A glutamate on a helix of the target, the methylated-DNA--protein-cysteine methyltransferase of Halomonas, offers its carboxylate beside a hydrophobic patch and an acidic loop. The binder is a nanobody directed at this site, numbered sequentially along its chain. All structures are predictions, and every outcome is computed from the modelled interface rather than measured.

Target sequence: MSHDTLDYYRPPDADALGLVLIRASAEGVTEIDFVDAETEPARPGPLTELAREQLAEYFAGSRRDFDLPLAPQGTDFQRRVWEALAGIPFGETRNYAELAEQLGSKGGQRAVGAANGRNPIAIVVPCHRVIGSDGRMTGYAGGIGRKRWLLAFEAGEVPMLLG

Starting nanobody: QLQLQESGPGLVKPSETLSLTCTVSGGFVGNIFYLYGWIRQPPGKGLEWIGDISFSGSTNYNPSLENRVTISVDTSKNQFSLKLSSVTAADTAVYYCARGNVSSRGDPGKAVRGQGTLVTVSS

A model of the two together, with the target as the first chain:
Amino acid sequence: MSHDTLDYYRPPDADALGLVLIRASAEGVTEIDFVDAETEPARPGPLTELAREQLAEYFAGSRRDFDLPLAPQGTDFQRRVWEALAGIPFGETRNYAELAEQLGSKGGQRAVGAANGRNPIAIVVPCHRVIGSDGRMTGYAGGIGRKRWLLAFEAGEVPMLLG
Amino acid sequence: QLQLQESGPGLVKPSETLSLTCTVSGGFVGNIFYLYGWIRQPPGKGLEWIGDISFSGSTNYNPSLENRVTISVDTSKNQFSLKLSSVTAADTAVYYCARGNVSSRGDPGKAVRGQGTLVTVSS
Repeated sequence: MSHDTLDYYRPPDADALGLVLIRASAEGVTEIDFVDAETEPARPGPLTELAREQLAEYFAGSRRDFDLPLAPQGTDFQRRVWEALAGIPFGETRNYAELAEQLGSKGGQRAVGAANGRNPIAIVVPCHRVIGSDGRMTGYAGGIGRKRWLLAFEAGEVPMLLG
Repeated sequence: QLQLQESGPGLVKPSETLSLTCTVSGGFVGNIFYLYGWIRQPPGKGLEWIGDISFSGSTNYNPSLENRVTISVDTSKNQFSLKLSSVTAADTAVYYCARGNVSSRGDPGKAVRGQGTLVTVSS
């Protein structure tokens, strides 16, 4: 029986972002989520180590695209939405209607928004880069404050915290 | 460091199926940001994109080849494959496996290529 691995990562602005939980299976990273505490003992493995390393590089400003195998649980439609999110470049945004049209689902922005909000792999799958057409920040599982912080960071409006 | 290694027969008879496998190391086929696919270069000609496959299993094939091309993945082996059916002498080329970025889909000049393998279609 394979055992899932997990570990924690502390981003440089803990007051704004808090603590990050990383889960992986043998097939890939399954979850990156914002948590309040380490309520489960760490069981690190090669994929959680790699994810921690790449998150550190991202926040240090030396990585914009992640090179991780991902195995998020979801429907075929949800996975198509998450893949489309990965096409949004660092520092850019799209609205839900644009994303729905890209997926061949014109008028389906509510379904796209629902799938965006069910993204189990925060930061790496960049659901924070999708906003409302009027600029409203809605539908982020980690909370609007974290979404705003990540967008400001990617826009170069947050100082890098390098040791 | 990323390595893409082509494998498969170097000689294929006309009307048969050309079948190649790419083994990936230093990167991951299950990576949501990258596309894995195939490019070829016929003798004396430029690079021709064949097709690619994404994280979600979505394929994008060169329209001139699409009725003969199948690209598939095996994430457990970190491999992806090409099958090109009903080959003729015109399919003789150096075949490269390749990794591209989802934002530059279909552009062979922006892909990272393997070393390439010559496939000759001949009786």

In the starting complex, that glutamate, Glu83, accepts hydrogen bonds from Ser54 and Ser56 of the binder's CDR2. Binder residues Phe28, Ile32 and Phe33 of CDR1 and Phe55 of CDR2 cover the neighboring hydrophobic surface.

The first mutant, N31S, replaces a CDR1 asparagine that hydrogen-bonds to target Asp67 and the Phe66 backbone. It is predicted to stabilize the complex and becomes the running best. Ser31 only grazes the loop, but binder Arg99 gains a salt bridge to Asp67, suggesting that the shorter side chain frees the aspartate for a charged partner.

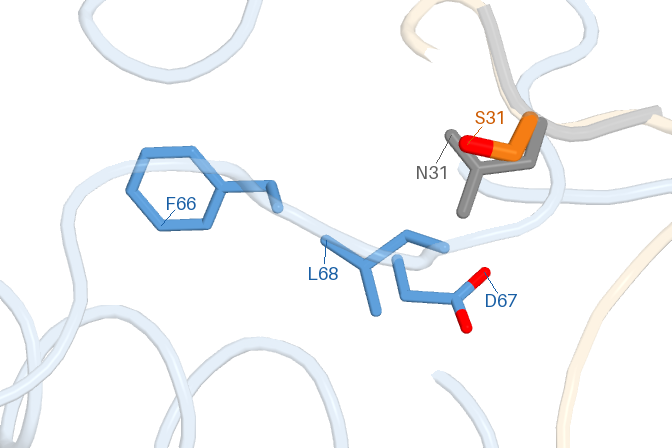
N31S beside target Phe66, Asp67 and Leu68, with the old side chain gray, the new one orange and target residues blue. Here and below, any dashes link polar atoms that lie close in one sampled model; only those that persist from model to model count as bonds in the text.

S31F puts an aromatic ring in place of that serine, which lightly touches target residues Phe66 to Pro69. The mutant scores far below the running best and has no reliable pose. A phenyl ring is probably too bulky so close to the loop.

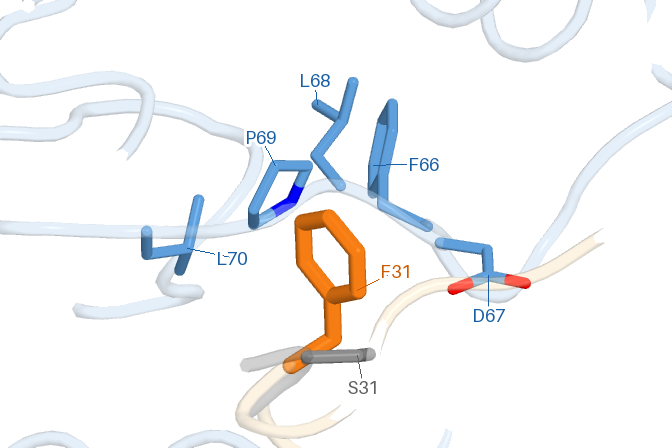
S31F laid onto the earlier pose, with target Phe66 through Leu70.

G27E adds an acidic side chain to CDR1, where glycine just brushes target Asp67. The mutant is expected to be a weaker binder and is set aside. The new glutamate finds no steady partner, and the pose shifts: despite gains elsewhere, binder Phe28 loses its packing against target Leu50, Asp67 and Pro69. Repulsion from the acidic loop may cause the shift.

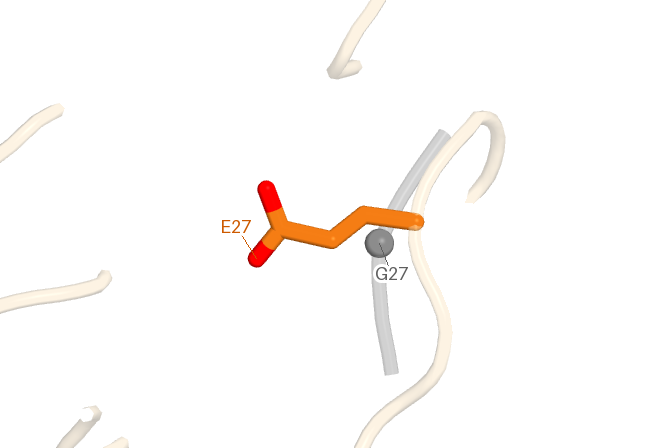
G27E, with the old binder laid onto the new pose and no target residue near enough to draw.

S56P replaces a CDR2 serine that rests against target Arg80 and bonds to Glu83 through both backbone and side chain. It is predicted to destabilize the complex greatly, and no dependable pose emerges. Proline has neither a hydroxyl nor a backbone NH, so it presumably forfeits both bonds.

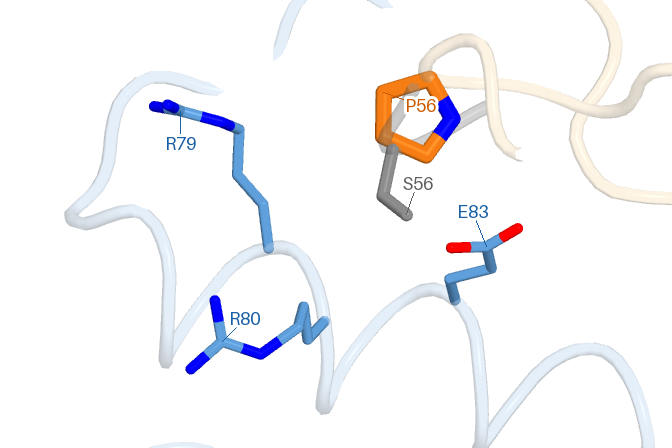
S56P with target Arg79, Arg80 and Glu83.

S58N alters a CDR2 residue in marginal contact with target Glu83. The mutant scores about level with the running best and is not kept. Asn58 only skims target Arg80 and Glu83, while binder Ser56 loses its packing against Arg80. The position appears peripheral.

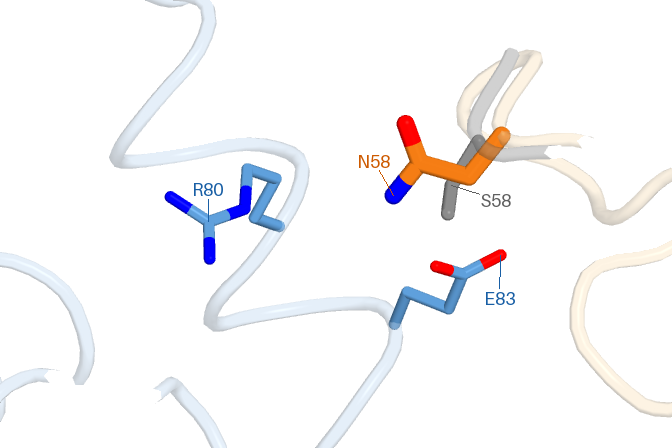
S58N with target Arg80 and Glu83.

The next mutant combines G27T in CDR1 with R99Q and S103Y in CDR3. Gly27 and Ser103 lightly touch target Asp67 and Gly87, respectively, and Arg99 forms the salt bridge to Asp67. It scores far below the running best and cannot be placed with confidence. Loss of the salt bridge is a plausible cause, but the three effects cannot be separated.

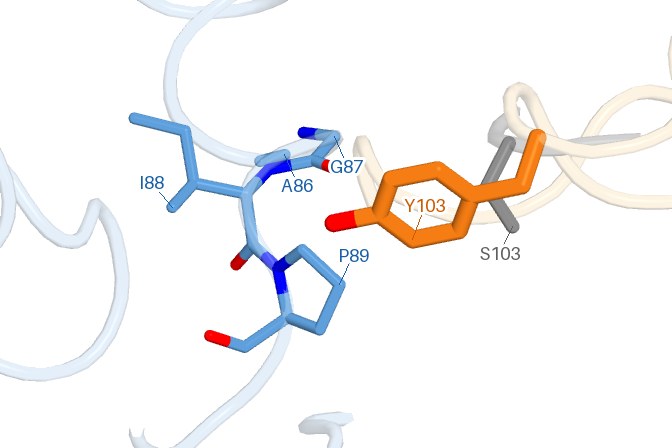
S103Y laid onto the earlier pose, with target Ala86 through Pro89.

N101H changes a CDR3 asparagine that has no consistent target contact. The mutant is expected to be a stronger binder, and the substitution joins N31S in the running best. His101 hydrogen-bonds to target Asp65, which likely gives the binder another hold on the acidic loop.

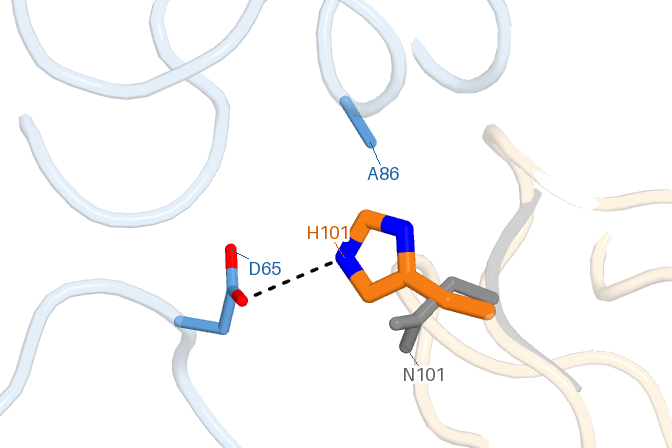
N101H with target Asp65 and Ala86.

F28H, Y34N and F55M together replace three aromatic residues. Phe28 lies against target Leu50 and Asp67 to Pro69, Tyr34 of CDR1 against Asp67, and Phe55 against Leu70, Pro72, Arg79 and Glu83. The combination is predicted to destabilize the complex severely and yields no trustworthy pose. Reduced hydrophobic packing may be responsible, though no single substitution can be blamed.

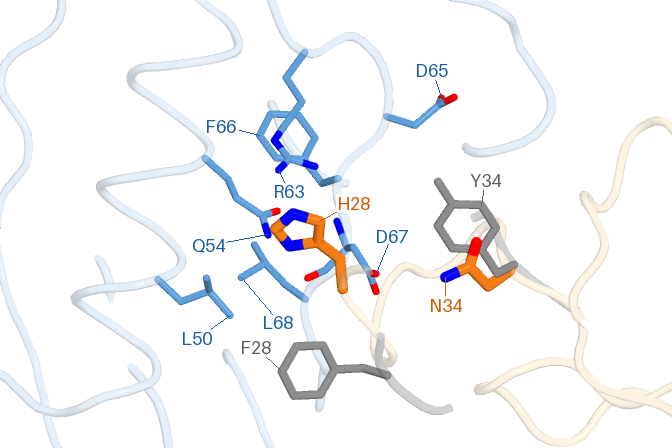
F28H and Y34N laid onto the earlier pose, with target residues including Leu50, Asp67 and Leu68.

Another mutant carries Y34K, F55I and R99Y, changing two partners of target Asp67 and the ring that covers Leu70 and Pro72. It is expected to be a much weaker binder, and its placement is uncertain. The combined loss of aromatic packing and the arginine's salt bridge could account for this.

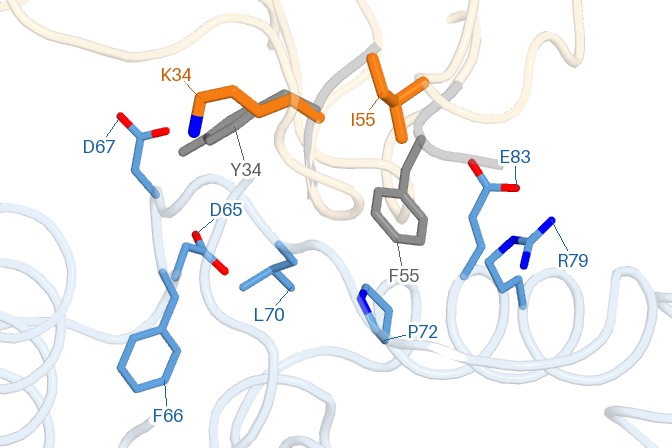
F55I and Y34K with target residues including Asp67, Leu70 and Pro72.

S56K puts a long, positive side chain in place of the serine that bonds to target Glu83 and touches Arg80. The mutant scores far below the running best, with no credible pose. Although lysine could in principle pair with Glu83, it may fit the serine's short-range geometry poorly and be repelled by target Arg79 and Arg80.

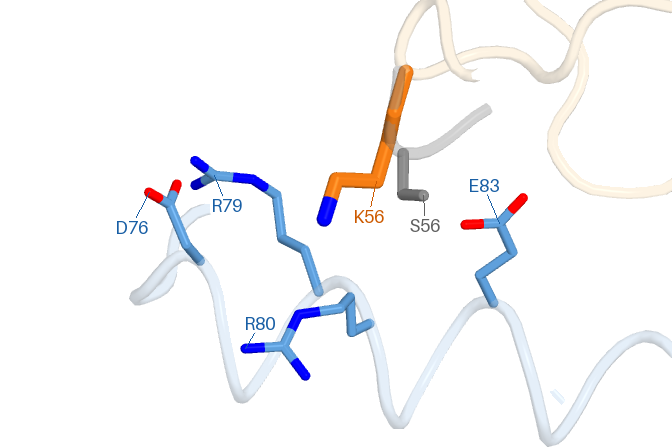
S56K with target Asp76, Arg79, Arg80 and Glu83.

S56I exchanges the same partner of Glu83 for a branched hydrophobic residue. It is predicted to destabilize the complex and is dropped. Ile56 sits against target Arg79 and Glu83 but makes neither hydrogen bond, and binder Ile32 and Phe55 lose some packing. New bonds from binder Ser31 to the acidic loop apparently do not compensate.

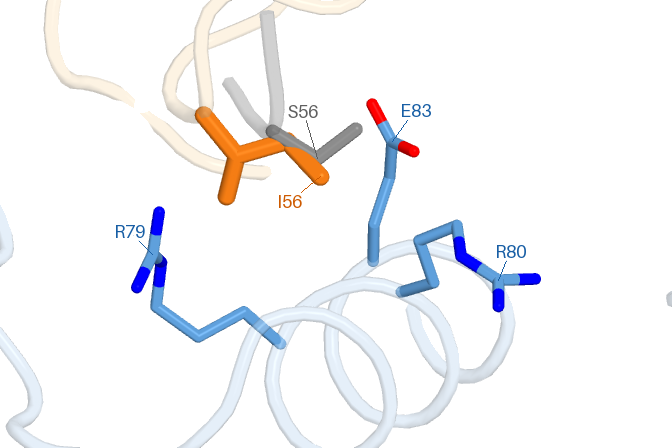
S56I with target Arg79, Arg80 and Glu83.

S54Y enlarges the other CDR2 serine that hydrogen-bonds to target Glu83. A much weaker binder is expected, and the model finds no reliable arrangement. Tyrosine retains a hydroxyl, but probably carries it too far out while its ring crowds the helix.

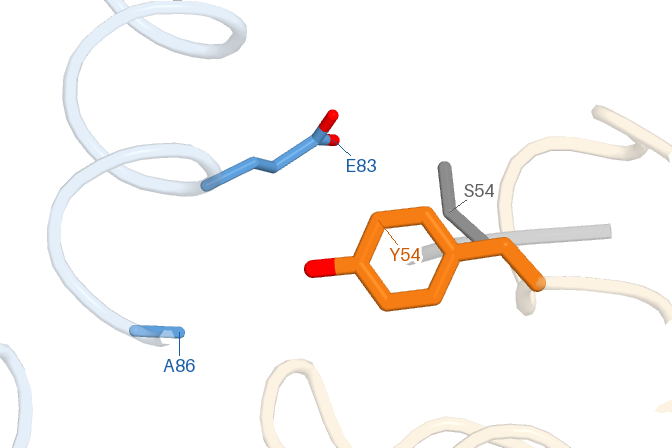
S54Y with target Glu83 and Ala86.

G27F, G30R and S54D are tested together. Gly27 grazes target Asp67, Gly30 of CDR1 bonds backbone to backbone with Leu70, and Ser54 bonds to Glu83. The mutant scores far below the running best and lacks a dependable pose. An aspartate beside Glu83 would likely be repelled, although bulk at either glycine position may also contribute.

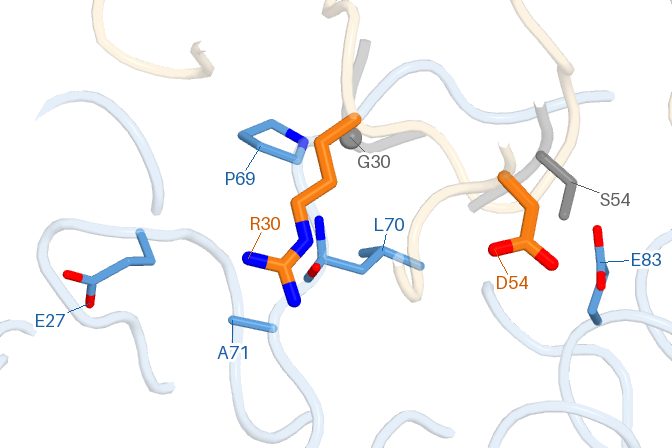
G30R and S54D with target residues including Glu27, Leu70 and Glu83.

F28Y, F33Y and F55W change three phenylalanines. Phe28 covers target Leu50 and Asp67 to Pro69, Phe33 meets Asp65, Phe66 and Ala86, and Phe55 meets Leu70, Pro72, Arg79 and Glu83. The mutant scores far above the running best and replaces it. Tyr28 keeps the earlier contacts, Tyr33 adds a hydrogen bond to the backbone of target Val124, and Trp55 adds one to that of Leu70 while giving up packing against Glu83. Binder Ser31 also bonds to the target's Phe66 backbone, and binder Ser103 settles against Gly87. The gain plausibly comes from adding hydrogen-bond donors while preserving aromatic packing, but each substitution's share is unknown.

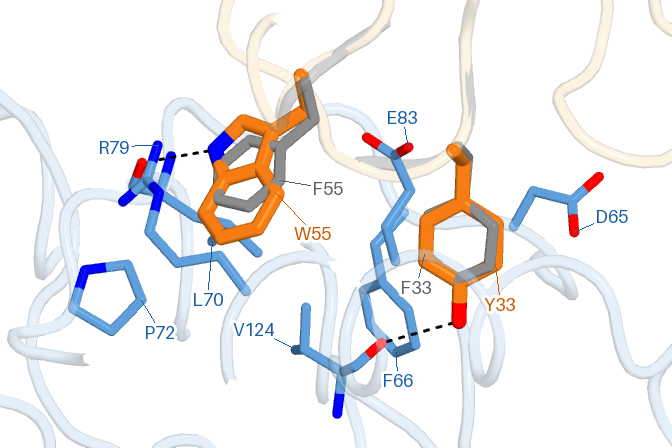
F33Y and F55W with target residues including Phe66, Leu70, Pro72 and Val124.

On this background, S56G removes a side chain that touches target Arg79 and bonds to Glu83. The mutant scores below the running best. Gly56 keeps only the backbone bond to Glu83, which suggests that the serine hydroxyl makes its own contribution.

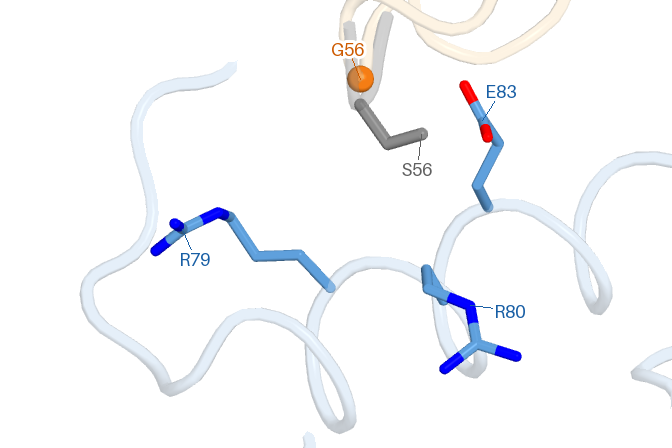
S56G with target Arg79, Arg80 and Glu83.

S56E instead replaces that serine, between target Arg79 and Glu83, with an acid. It is predicted to destabilize the complex greatly. Glu56 keeps the backbone bond and lies against target Arg79, Arg80 and Glu83, but brings its negative charge close to that of Glu83. This repulsion probably outweighs any attraction to the arginines.

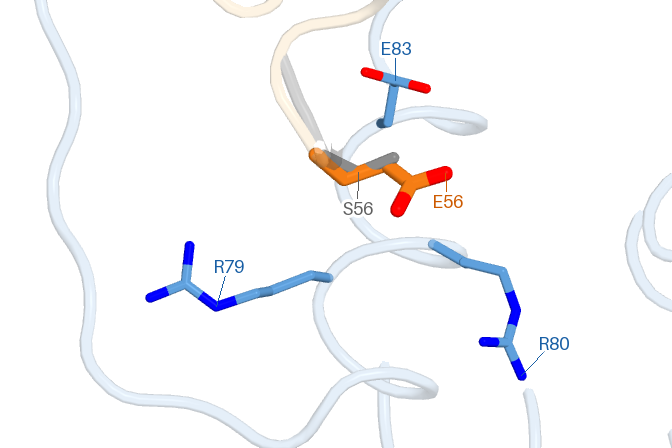
S56E with target Arg79, Arg80 and Glu83.

G30W adds a large ring at the glycine whose backbone pairs with target Leu70. The mutant is expected to be a weaker binder and is not retained. Trp30 preserves that pairing, touches target Glu27 and Pro69, and bonds to the Glu27 backbone, while binder Ser31 loses its bond to target Phe66. These contacts do not clearly explain the decline.

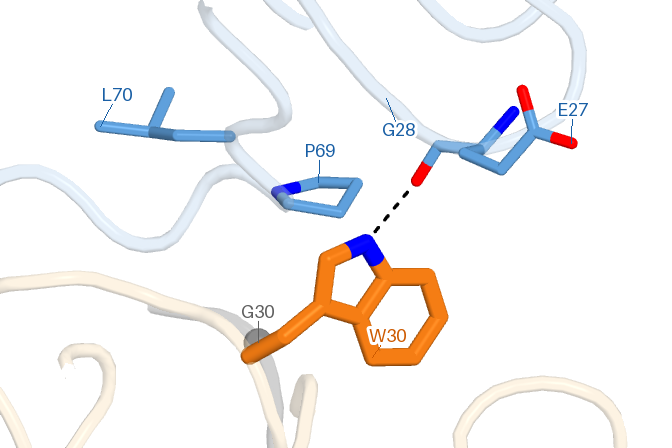
G30W with target Glu27, Gly28, Pro69 and Leu70.

The best design overall carries F28Y, N31S, F33Y, F55W and N101H. It scores far above the starting nanobody, and its interface is predicted with confidence.

Final nanobody: QLQLQESGPGLVKPSETLSLTCTVSGGYVGSIYYLYGWIRQPPGKGLEWIGDISWSGSTNYNPSLENRVTISVDTSKNQFSLKLSSVTAADTAVYYCARGHVSSRGDPGKAVRGQGTLVTVSS

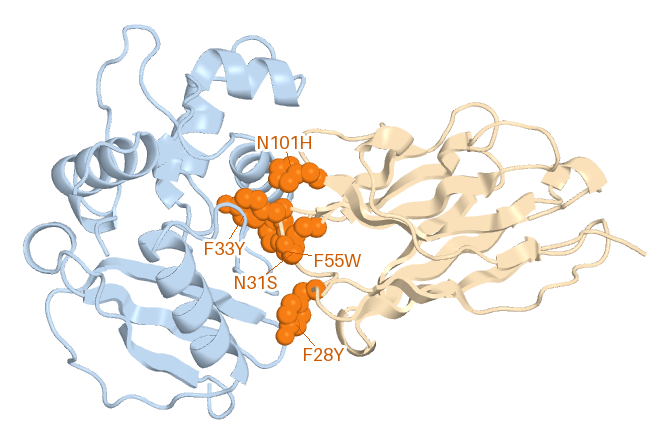
The final complex, with the target pale blue, the binder pale orange and side chains that differ from the start as orange spheres.

The predictions favor a binder that covers the target's hydrophobic patch with aromatic residues at positions 28, 33 and 55, supported by Ile32. The best combination tested is Tyr28, Tyr33 and Trp55, the latter two also bonding to the target backbone. Target Glu83 is best served by small hydroxyl side chains at binder positions 54 and 56, and every replacement tried for either serine scores lower. Along the acidic loop, the favored arrangement pairs binder Arg99 with target Asp67 and binder His101 with target Asp65, while the binder's Tyr34 rests against Asp67 and its Gly30 backbone bonds to target Leu70.

The predictions disfavor bulk at binder positions 30, 31 and 54, acidic side chains at position 27 or facing target Glu83, and combinations that strip away the aromatic rings or Arg99. Extra contacts alone are no guarantee of improvement: at this site, the small residues between the large rings appear to serve best when they stay small.